The starting design is an 81-residue minibinder that lays its second and third helices against a mostly helical patch of an XRE family transcriptional regulator from Bacteroidota.

Target sequence: MKTPIKRICIYPKDIERITGKSYRQSARMLQAIKKSLNKLENELVTIEEFCQYAGLKIEQVEPLIFG

Starting binder: SAFVYRLARRARRRLLRRYPDEAKIVEAWVALGTNDLLEIVEERAAAGASEAEIRRAVRRELRNVIEDTHWLVRAHRRLQQ

Co-folded model of the target and the binder:
Amino acid sequence: MKTPIKRICIYPKDIERITGKSYRQSARMLQAIKKSLNKLENELVTIEEFCQYAGLKIEQVEPLIFG
Amino acid sequence: SAFVYRLARRARRRLLRRYPDEAKIVEAWVALGTNDLLEIVEERAAAGASEAEIRRAVRRELRNVIEDTHWLVRAHRRLQQ
Repeated sequence: MKTPIKRICIYPKDIERITGKSYRQSARMLQAIKKSLNKLENELVTIEEFCQYAGLKIEQVEPLIFG
Repeated sequence: SAFVYRLARRARRRLLRRYPDEAKIVEAWVALGTNDLLEIVEERAAAGASEAEIRRAVRRELRNVIEDTHWLVRAHRRLQQ
């Protein structure tokens, strides 16, 4: 099995997987993170940024980010 | 929709009273949640939902917004330990 390409950015689908919340809730959280960081709508959010915002450890989150 | 704005305003006020030290978080979440509630109204109306069905869907999503706010405030407080 090839090692999956490791992503550095997080999307609503990942947040669903991490939190168990709906896609709508997850997309809202991503938008809130962008606003908190003064990012434009088209800017990406990193795994580190998400972890800092959500108060999670990166080790807890990284295994859930794939696809 | 006057209904959405009344509910959002009430939720905002209650959350700000409960979390006075996290007002920025509360304001951001309620604003984003209000936009989502307005989208639900449009989506459900276009799908032929009754006003009662739309109001129930709006209230359900508002509950999600409030629960997410509680969760987020607790998470941020853990980070500050």

The binder's Asp36, Glu39, Glu43, Glu61 and Asp68 form salt bridges with a basic cluster on the target: Lys21, Arg24 and Arg28. Alongside, the binder's Trp29, Leu32, Trp71 and Leu72 cover a more hydrophobic area that includes target Met29, Ala32 and Tyr53.

Every structure and outcome here is a computed view of the interface, not a laboratory measurement. Each design makes its replacements in the best binder so far, called the template.

## Histidine at 78

Does histidine in place of Arg78 gain or lose affinity? It is predicted to lose a great deal. This helix 3 arginine only grazes target Ala54 and Gly55, yet the new design cannot be placed reliably on the target. Such light contacts don't explain the loss.

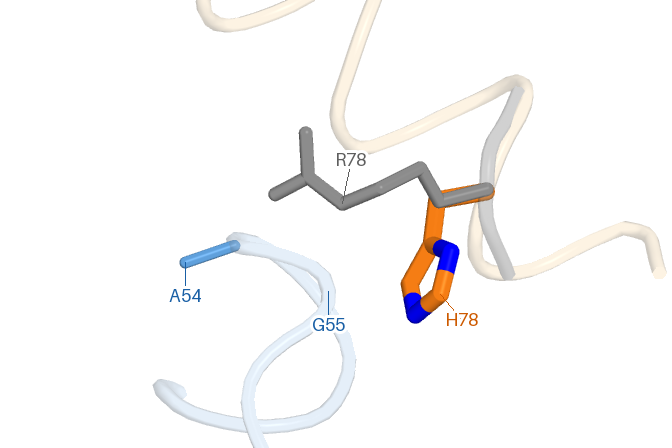
Histidine (orange) in place of Arg78 (gray), overlaid on the template's pose, with target Ala54 and Gly55 in blue. Each close-up shows one of several predicted models, with close polar atoms joined by dashes; some don't hold up in repeat predictions, and the text doesn't count them.

## Methionine at 61

Is methionine in place of Glu61 a replacement that raises affinity? No, predicted affinity falls. From helix 3, the glutamate rests against target Arg24 and forms a salt bridge with target Arg28. Methionine has no charge to offer them, which may be why the binder's position becomes uncertain.

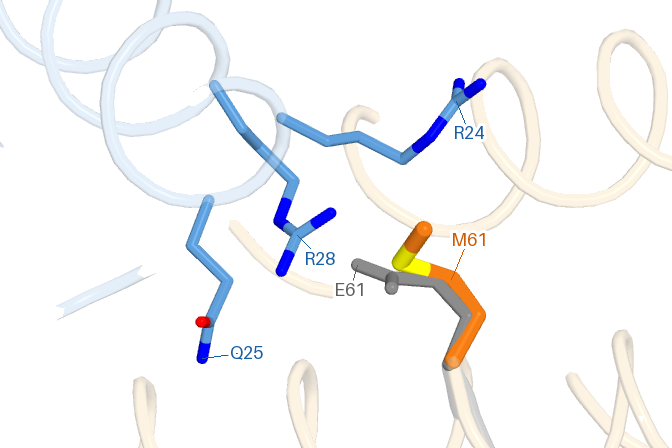
Methionine in place of Glu61, overlaid on the template's pose, with target Arg24, Gln25 and Arg28.

## Tyrosines at 29 and 76

True or false: tyrosines in place of Trp29 and His76 loosen binding? False; modelled binding is tighter. On helix 2, Tyr29 keeps tryptophan's contacts with target Arg28, Met29 and Ala32 and adds a hydrogen bond to that arginine. Position 76, on helix 3, only brushes target Tyr53 before and after.

Elsewhere, binder Asp68 trades packing against target Lys21 for Met29, while binder Trp71 and Leu72 reach target Tyr53 and Ala32, respectively. The hydrogen bond and broader packing may both help, though neither replacement is tested alone. This design becomes the template.

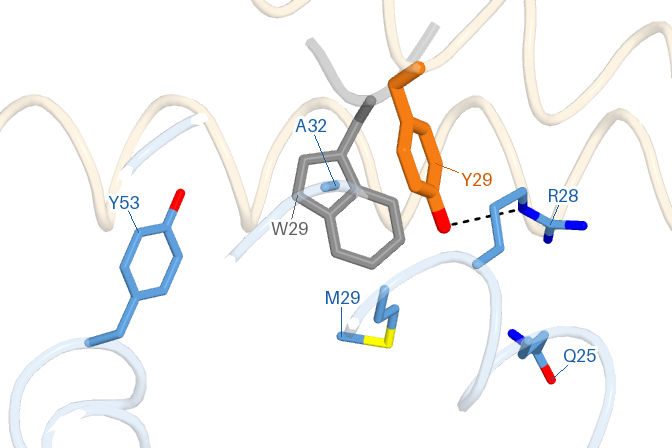
Tyrosine in place of Trp29, with target Gln25, Arg28, Met29, Ala32 and Tyr53.

## Arginine at 61

What does arginine in place of Glu61 do to affinity? Computed affinity drops sharply. The glutamate lies against target Arg24 and pairs with target Arg28, whereas the new design finds no dependable fit. A positive charge here probably adds repulsion to the loss of the salt bridge.

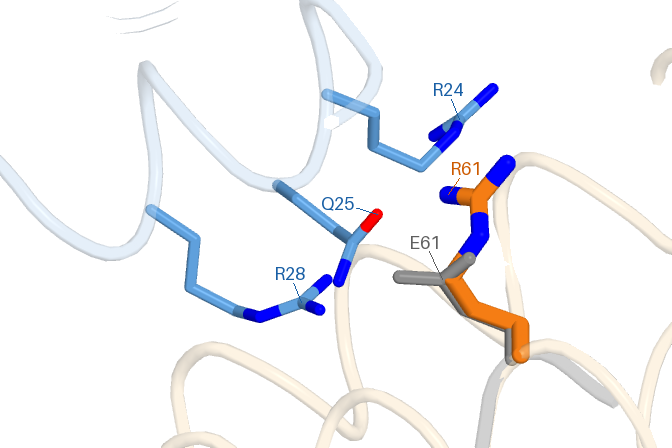
Arginine in place of Glu61, overlaid on the template's pose, with target Arg24, Gln25 and Arg28.

## Positions 36 and 43

Do glutamate in place of Asp36 and tryptophan in place of Glu43 improve affinity? No, they are predicted to reduce it greatly. Both original helix 2 acids pair with target Arg24, and Asp36 also with target Arg28. No clear binding arrangement survives. A longer acid may fit poorly, or the bulky, neutral ring may be the problem.

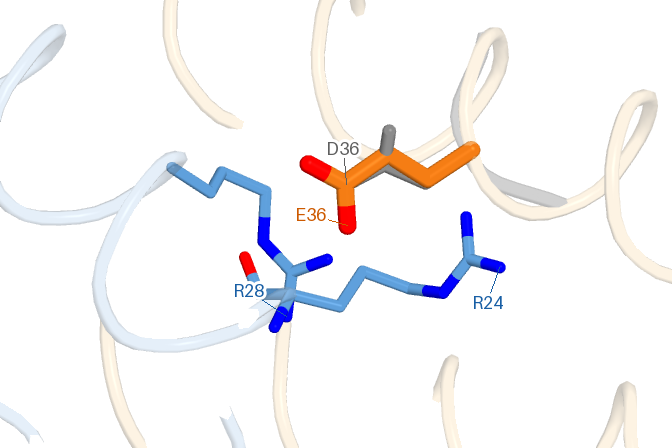
Glutamate in place of Asp36, overlaid on the template's pose, with target Arg24 and Arg28.

## Tyrosine at 65

Is it true that tyrosine in place of Val65 weakens binding? Yes, modelled binding is far weaker. The helix 3 valine just reaches target Arg28, and with tyrosine the docking is uncertain. A large ring could crowd the salt bridges around that arginine.

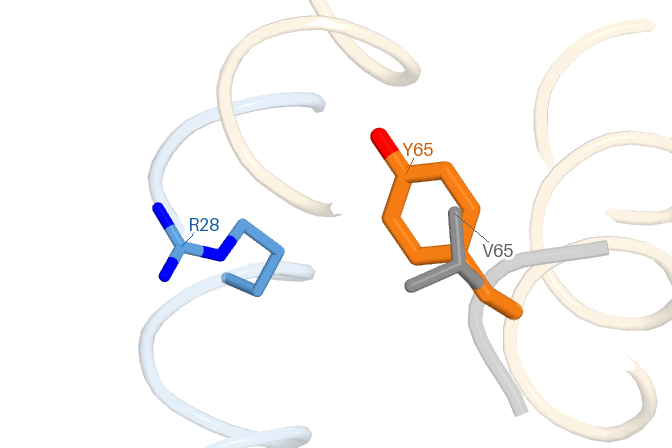
Tyrosine in place of Val65, with target Arg28.

## Positions 29 and 78

Does affinity rise or fall with glutamate in place of Tyr29 and glutamine in place of Arg78? It falls steeply in the prediction. The template's Tyr29 covers target Arg28, Met29 and Ala32, and its Arg78 now donates a hydrogen bond to the backbone of target Tyr53. The new design has no settled placement. Glutamate may suit the hydrophobic surface poorly, and glutamine may lack arginine's reach.

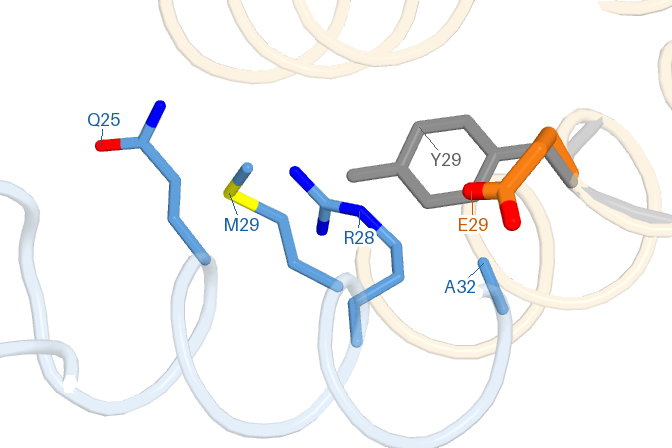
Glutamate in place of Tyr29, overlaid on the template's pose, with target Gln25, Arg28, Met29 and Ala32.

## Histidine at 24

Does histidine in place of Lys24 increase affinity? Yes, predicted affinity improves. Neither side chain at this helix 2 position makes lasting contact with the target, so the contacts don't explain the gain. His24 is carried into the template.

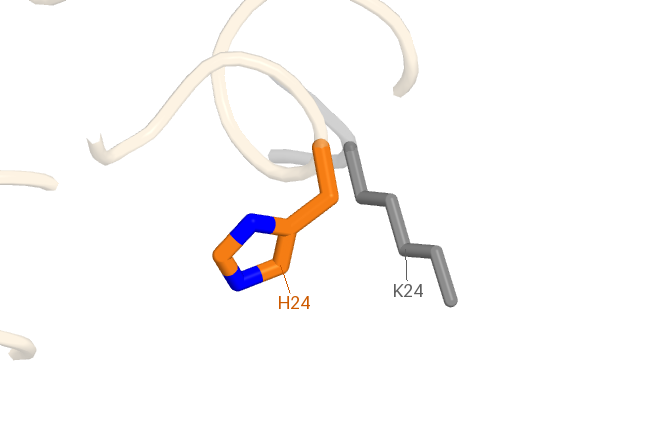
Histidine in place of binder Lys24, with no target residue near enough to draw.

## Positions 37 and 72

True or false: methionine in place of Leu37 and phenylalanine in place of Leu72 make binding less tight? False; it is expected to tighten. On helix 3, Leu72 touches target Ala32 and Tyr53, and the larger Phe72 adds target Ile33 and Ser36. Position 37, on helix 2, has no consistent target contact either way.

Meanwhile, binder Tyr29 loses its hydrogen bond to target Arg28 and its packing against target Arg28 and Met29. Better filling by Phe72 plausibly outweighs that, although a contribution from Met37 can't be excluded. Both replacements join the template.

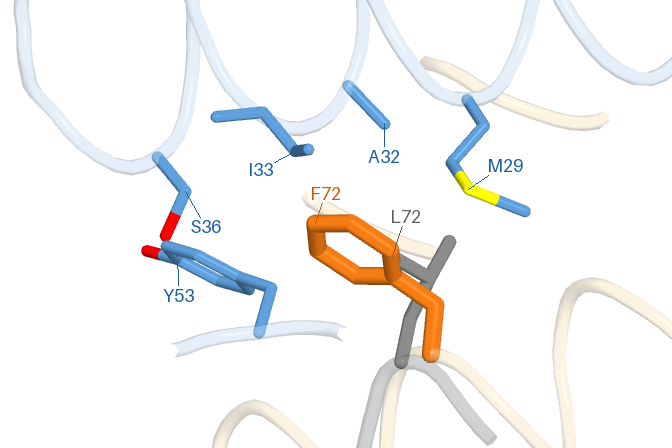
Phenylalanine in place of Leu72, with target Met29, Ala32, Ile33, Ser36 and Tyr53.

## Positions 36 and 78

How does affinity respond to glycine in place of Asp36 and threonine in place of Arg78? The computed loss is large. Asp36 bridges target Arg24 and Arg28, while Arg78 now hydrogen-bonds to the backbone of target Gln52 and Tyr53. Glycine has no side chain and threonine is short, so both anchors probably go, and the complex is left ill defined.

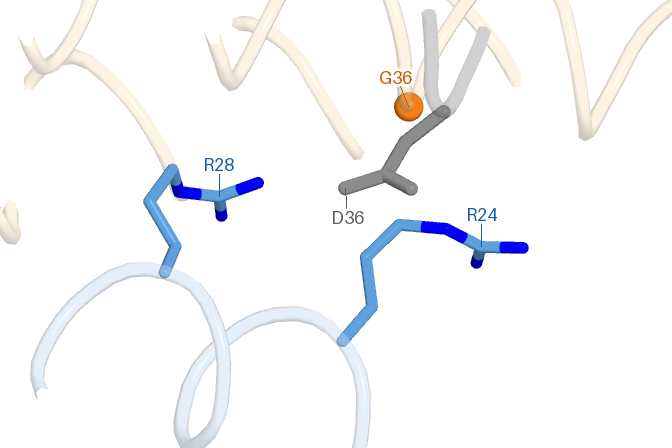
Glycine in place of Asp36, with target Arg24 and Arg28.

## Positions 29 and 64

Do histidine in place of Tyr29 and tyrosine in place of Asn64 bring a gain in affinity? No, predicted affinity is much lower. Tyr29 leans on target Ala32, and Asn64, on helix 3, on target Gln25. The new design docks unconvincingly, perhaps because histidine is too polar for its spot or tyrosine too large.

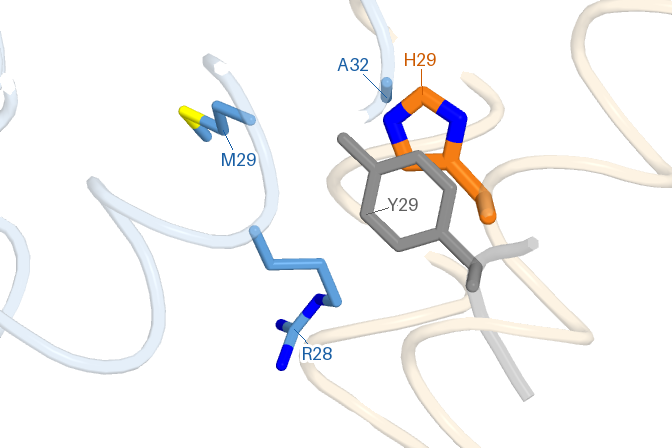
Histidine in place of Tyr29, with target Arg28, Met29 and Ala32.

## Positions 36 and 72

Is binding weaker with alanine in place of Asp36 and valine in place of Phe72? Yes, it is modelled as far weaker, with no trustworthy placement. Alanine cannot form aspartate's salt bridges with target Arg24 and Arg28. Valine is probably too small to span target Ala32, Ile33, Ser36 and Tyr53 as the ring does. Either or both could be responsible.

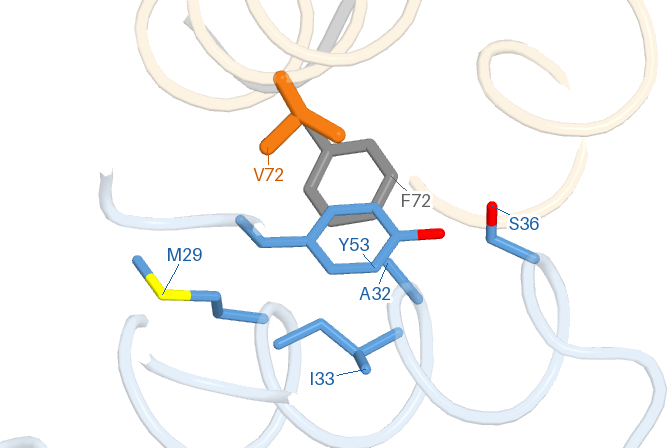
Valine in place of Phe72, overlaid on the template's pose, with target Met29, Ala32, Ile33, Ser36 and Tyr53.

## Positions 29 and 43

Do leucine in place of Tyr29 and arginine in place of Glu43 gain or lose affinity? They are expected to lose heavily, and the binder's position is unresolved. Leucine could conceivably cover target Ala32 as tyrosine does. The likelier trouble is a positive charge where glutamate paired with target Arg24, but this design can't separate the effects.

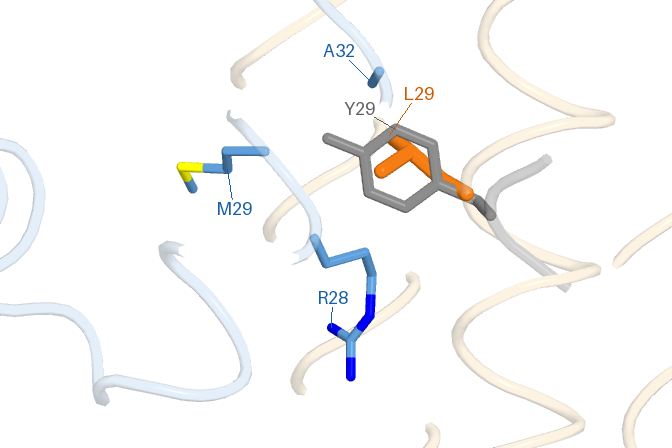
Leucine in place of Tyr29, with target Arg28, Met29 and Ala32.

## Positions 68 and 79

Is affinity higher with proline in place of Asp68 and valine in place of Leu79? No, computed affinity is far lower. On helix 3, Asp68 pairs with target Lys21 and hydrogen-bonds to target Gln25, while Leu79 lies against target Gln52 and Tyr53. No reliable complex emerges. Proline removes the charge and may kink the helix, and valine has less reach than leucine.

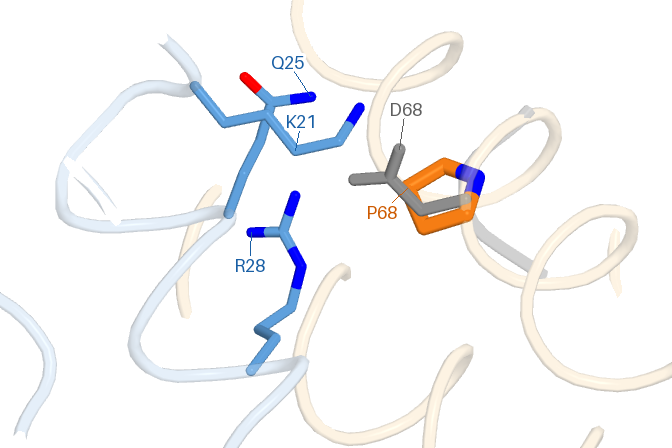
Proline in place of Asp68, overlaid on the template's pose, with target Lys21, Gln25 and Arg28.

## Glutamine at 39

True or false: glutamine in place of Glu39 loosens binding? True, and by a wide predicted margin. The salt bridge from this helix 2 position to target Arg24 becomes a hydrogen bond, and binder Tyr29 regains contact with target Arg28. Since glutamine is nearly the same shape as glutamate, the charge itself appears to matter.

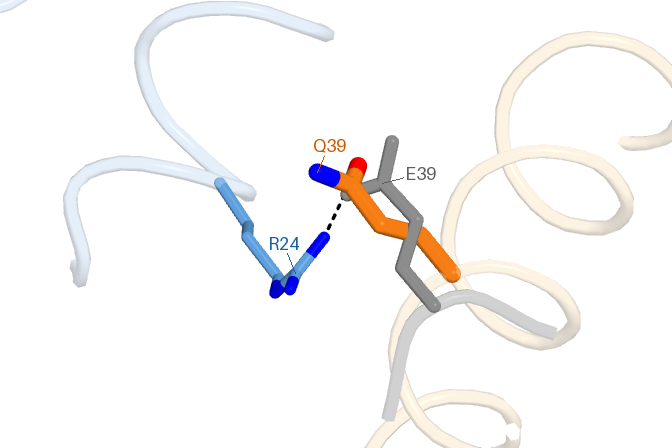
Glutamine in place of Glu39, with target Arg24.

## Histidine at 78 on the current template

Which way does histidine in place of Arg78 move affinity in this template? Sharply down, by the prediction. The hydrogen bonds to the backbone of target Gln52 and Tyr53 disappear, and histidine finds no stable contact. Binder Trp71 also loses touch with target Tyr53. Arginine's length and hydrogen-bond donors seem to hold down this end of helix 3.

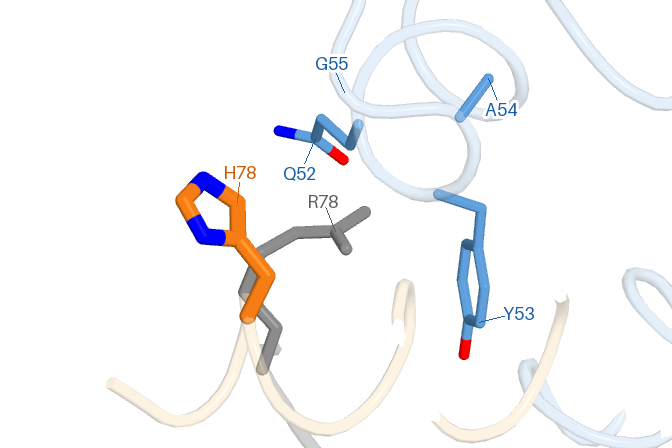
Histidine in place of Arg78, with target Gln52, Tyr53, Ala54 and Gly55.

## Aspartate at 43

Does aspartate in place of Glu43 enhance affinity? No, modelled affinity falls a long way. Glutamate forms a salt bridge with target Arg24, but aspartate, one carbon shorter, hardly reaches it. The charge is unchanged, which suggests that length matters too.

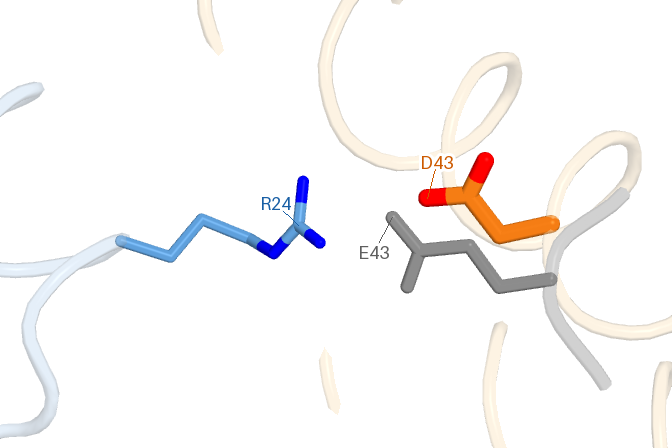
Aspartate in place of Glu43, with target Arg24.

## Positions 32 and 75

Is it true that glutamine in place of Leu32 and valine in place of Ala75 weaken binding? Yes, predicted binding is much weaker. Leu32, on helix 2, sits against target Arg28, and Ala75, on helix 3, against target Tyr53. The new fit is doubtful. Glutamine gives up hydrophobic surface, and branched valine may crowd the tyrosine.

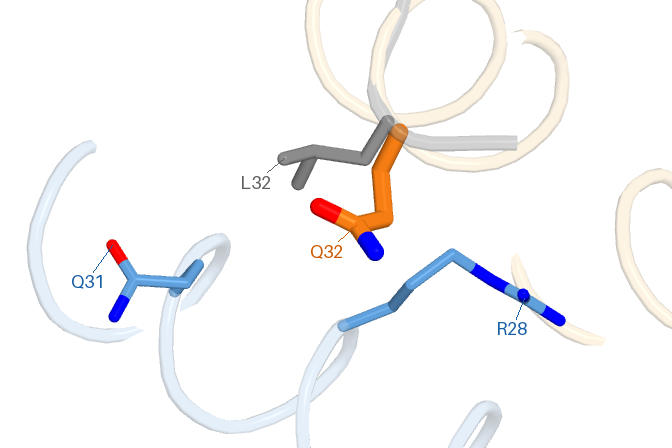
Glutamine in place of Leu32, overlaid on the template's pose, with target Arg28 and Gln31.

## Positions 33 and 78

Is affinity gained or lost with glutamine in place of Gly33 and histidine in place of Arg78? Much is lost in the computation, which yields no convincing complex. Gly33, on helix 2, skims target Arg28, so a side chain there might intrude. But histidine alone is already costly, removing the hydrogen bonds to the backbone of target Gln52 and Tyr53, so glutamine's share is unknown.

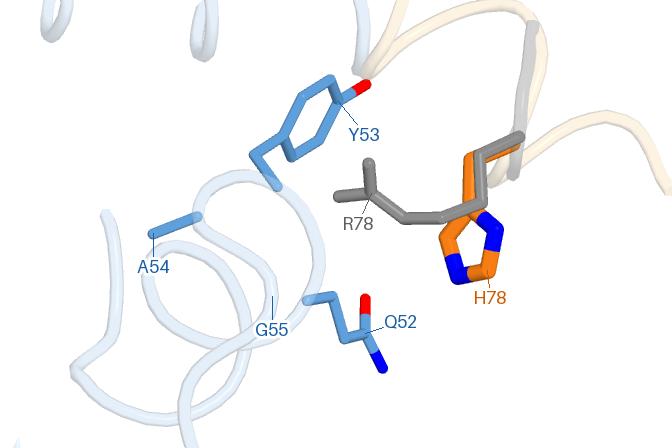
Histidine in place of Arg78, overlaid on the template's pose, with target Gln52, Tyr53, Ala54 and Gly55.

## What the target wants

The best design carries histidine in place of Lys24, tyrosine in place of Trp29, methionine in place of Leu37, phenylalanine in place of Leu72 and tyrosine in place of His76. It is predicted to bind far better than the start, with a confidently modelled interface.

Final binder: SAFVYRLARRARRRLLRRYPDEAHIVEAYVALGTNDMLEIVEERAAAGASEAEIRRAVRRELRNVIEDTHWFVRAYRRLQQ

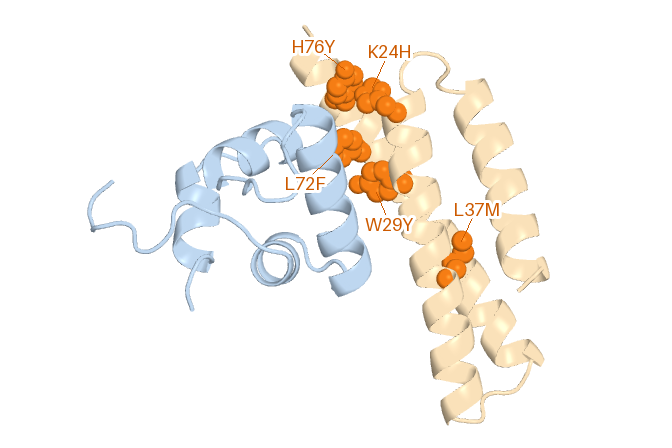
The final complex, with the target pale blue, the binder pale orange and side chains that differ from the start as orange spheres.

The predictions favor acids facing the target's basic cluster. Binder Asp36, Glu39 and Glu43 meet target Arg24, binder Asp36 and Glu61 meet target Arg28, and binder Asp68 meets target Lys21. Single replacements support keeping the negative charge at 39 and 61 and glutamate's full length at 43.

They also favor aromatic and hydrophobic cover for target Met29, Ala32, Ile33 and Tyr53, supplied by binder Tyr29, Trp71, Phe72, Ala75 and Leu79, though the evidence here comes from contacts and paired replacements. At the edge, they favor a long hydrogen-bond donor, binder Arg78, reaching the backbone of target Gln52 and Tyr53.

The changes to avoid, on these predictions, are neutralizing, reversing or shortening the interface acids, putting a large ring at binder position 65, and shortening the side chain at 78. More tentatively, they also argue against proline within helix 3 and against smaller or more polar side chains at the hydrophobic contacts.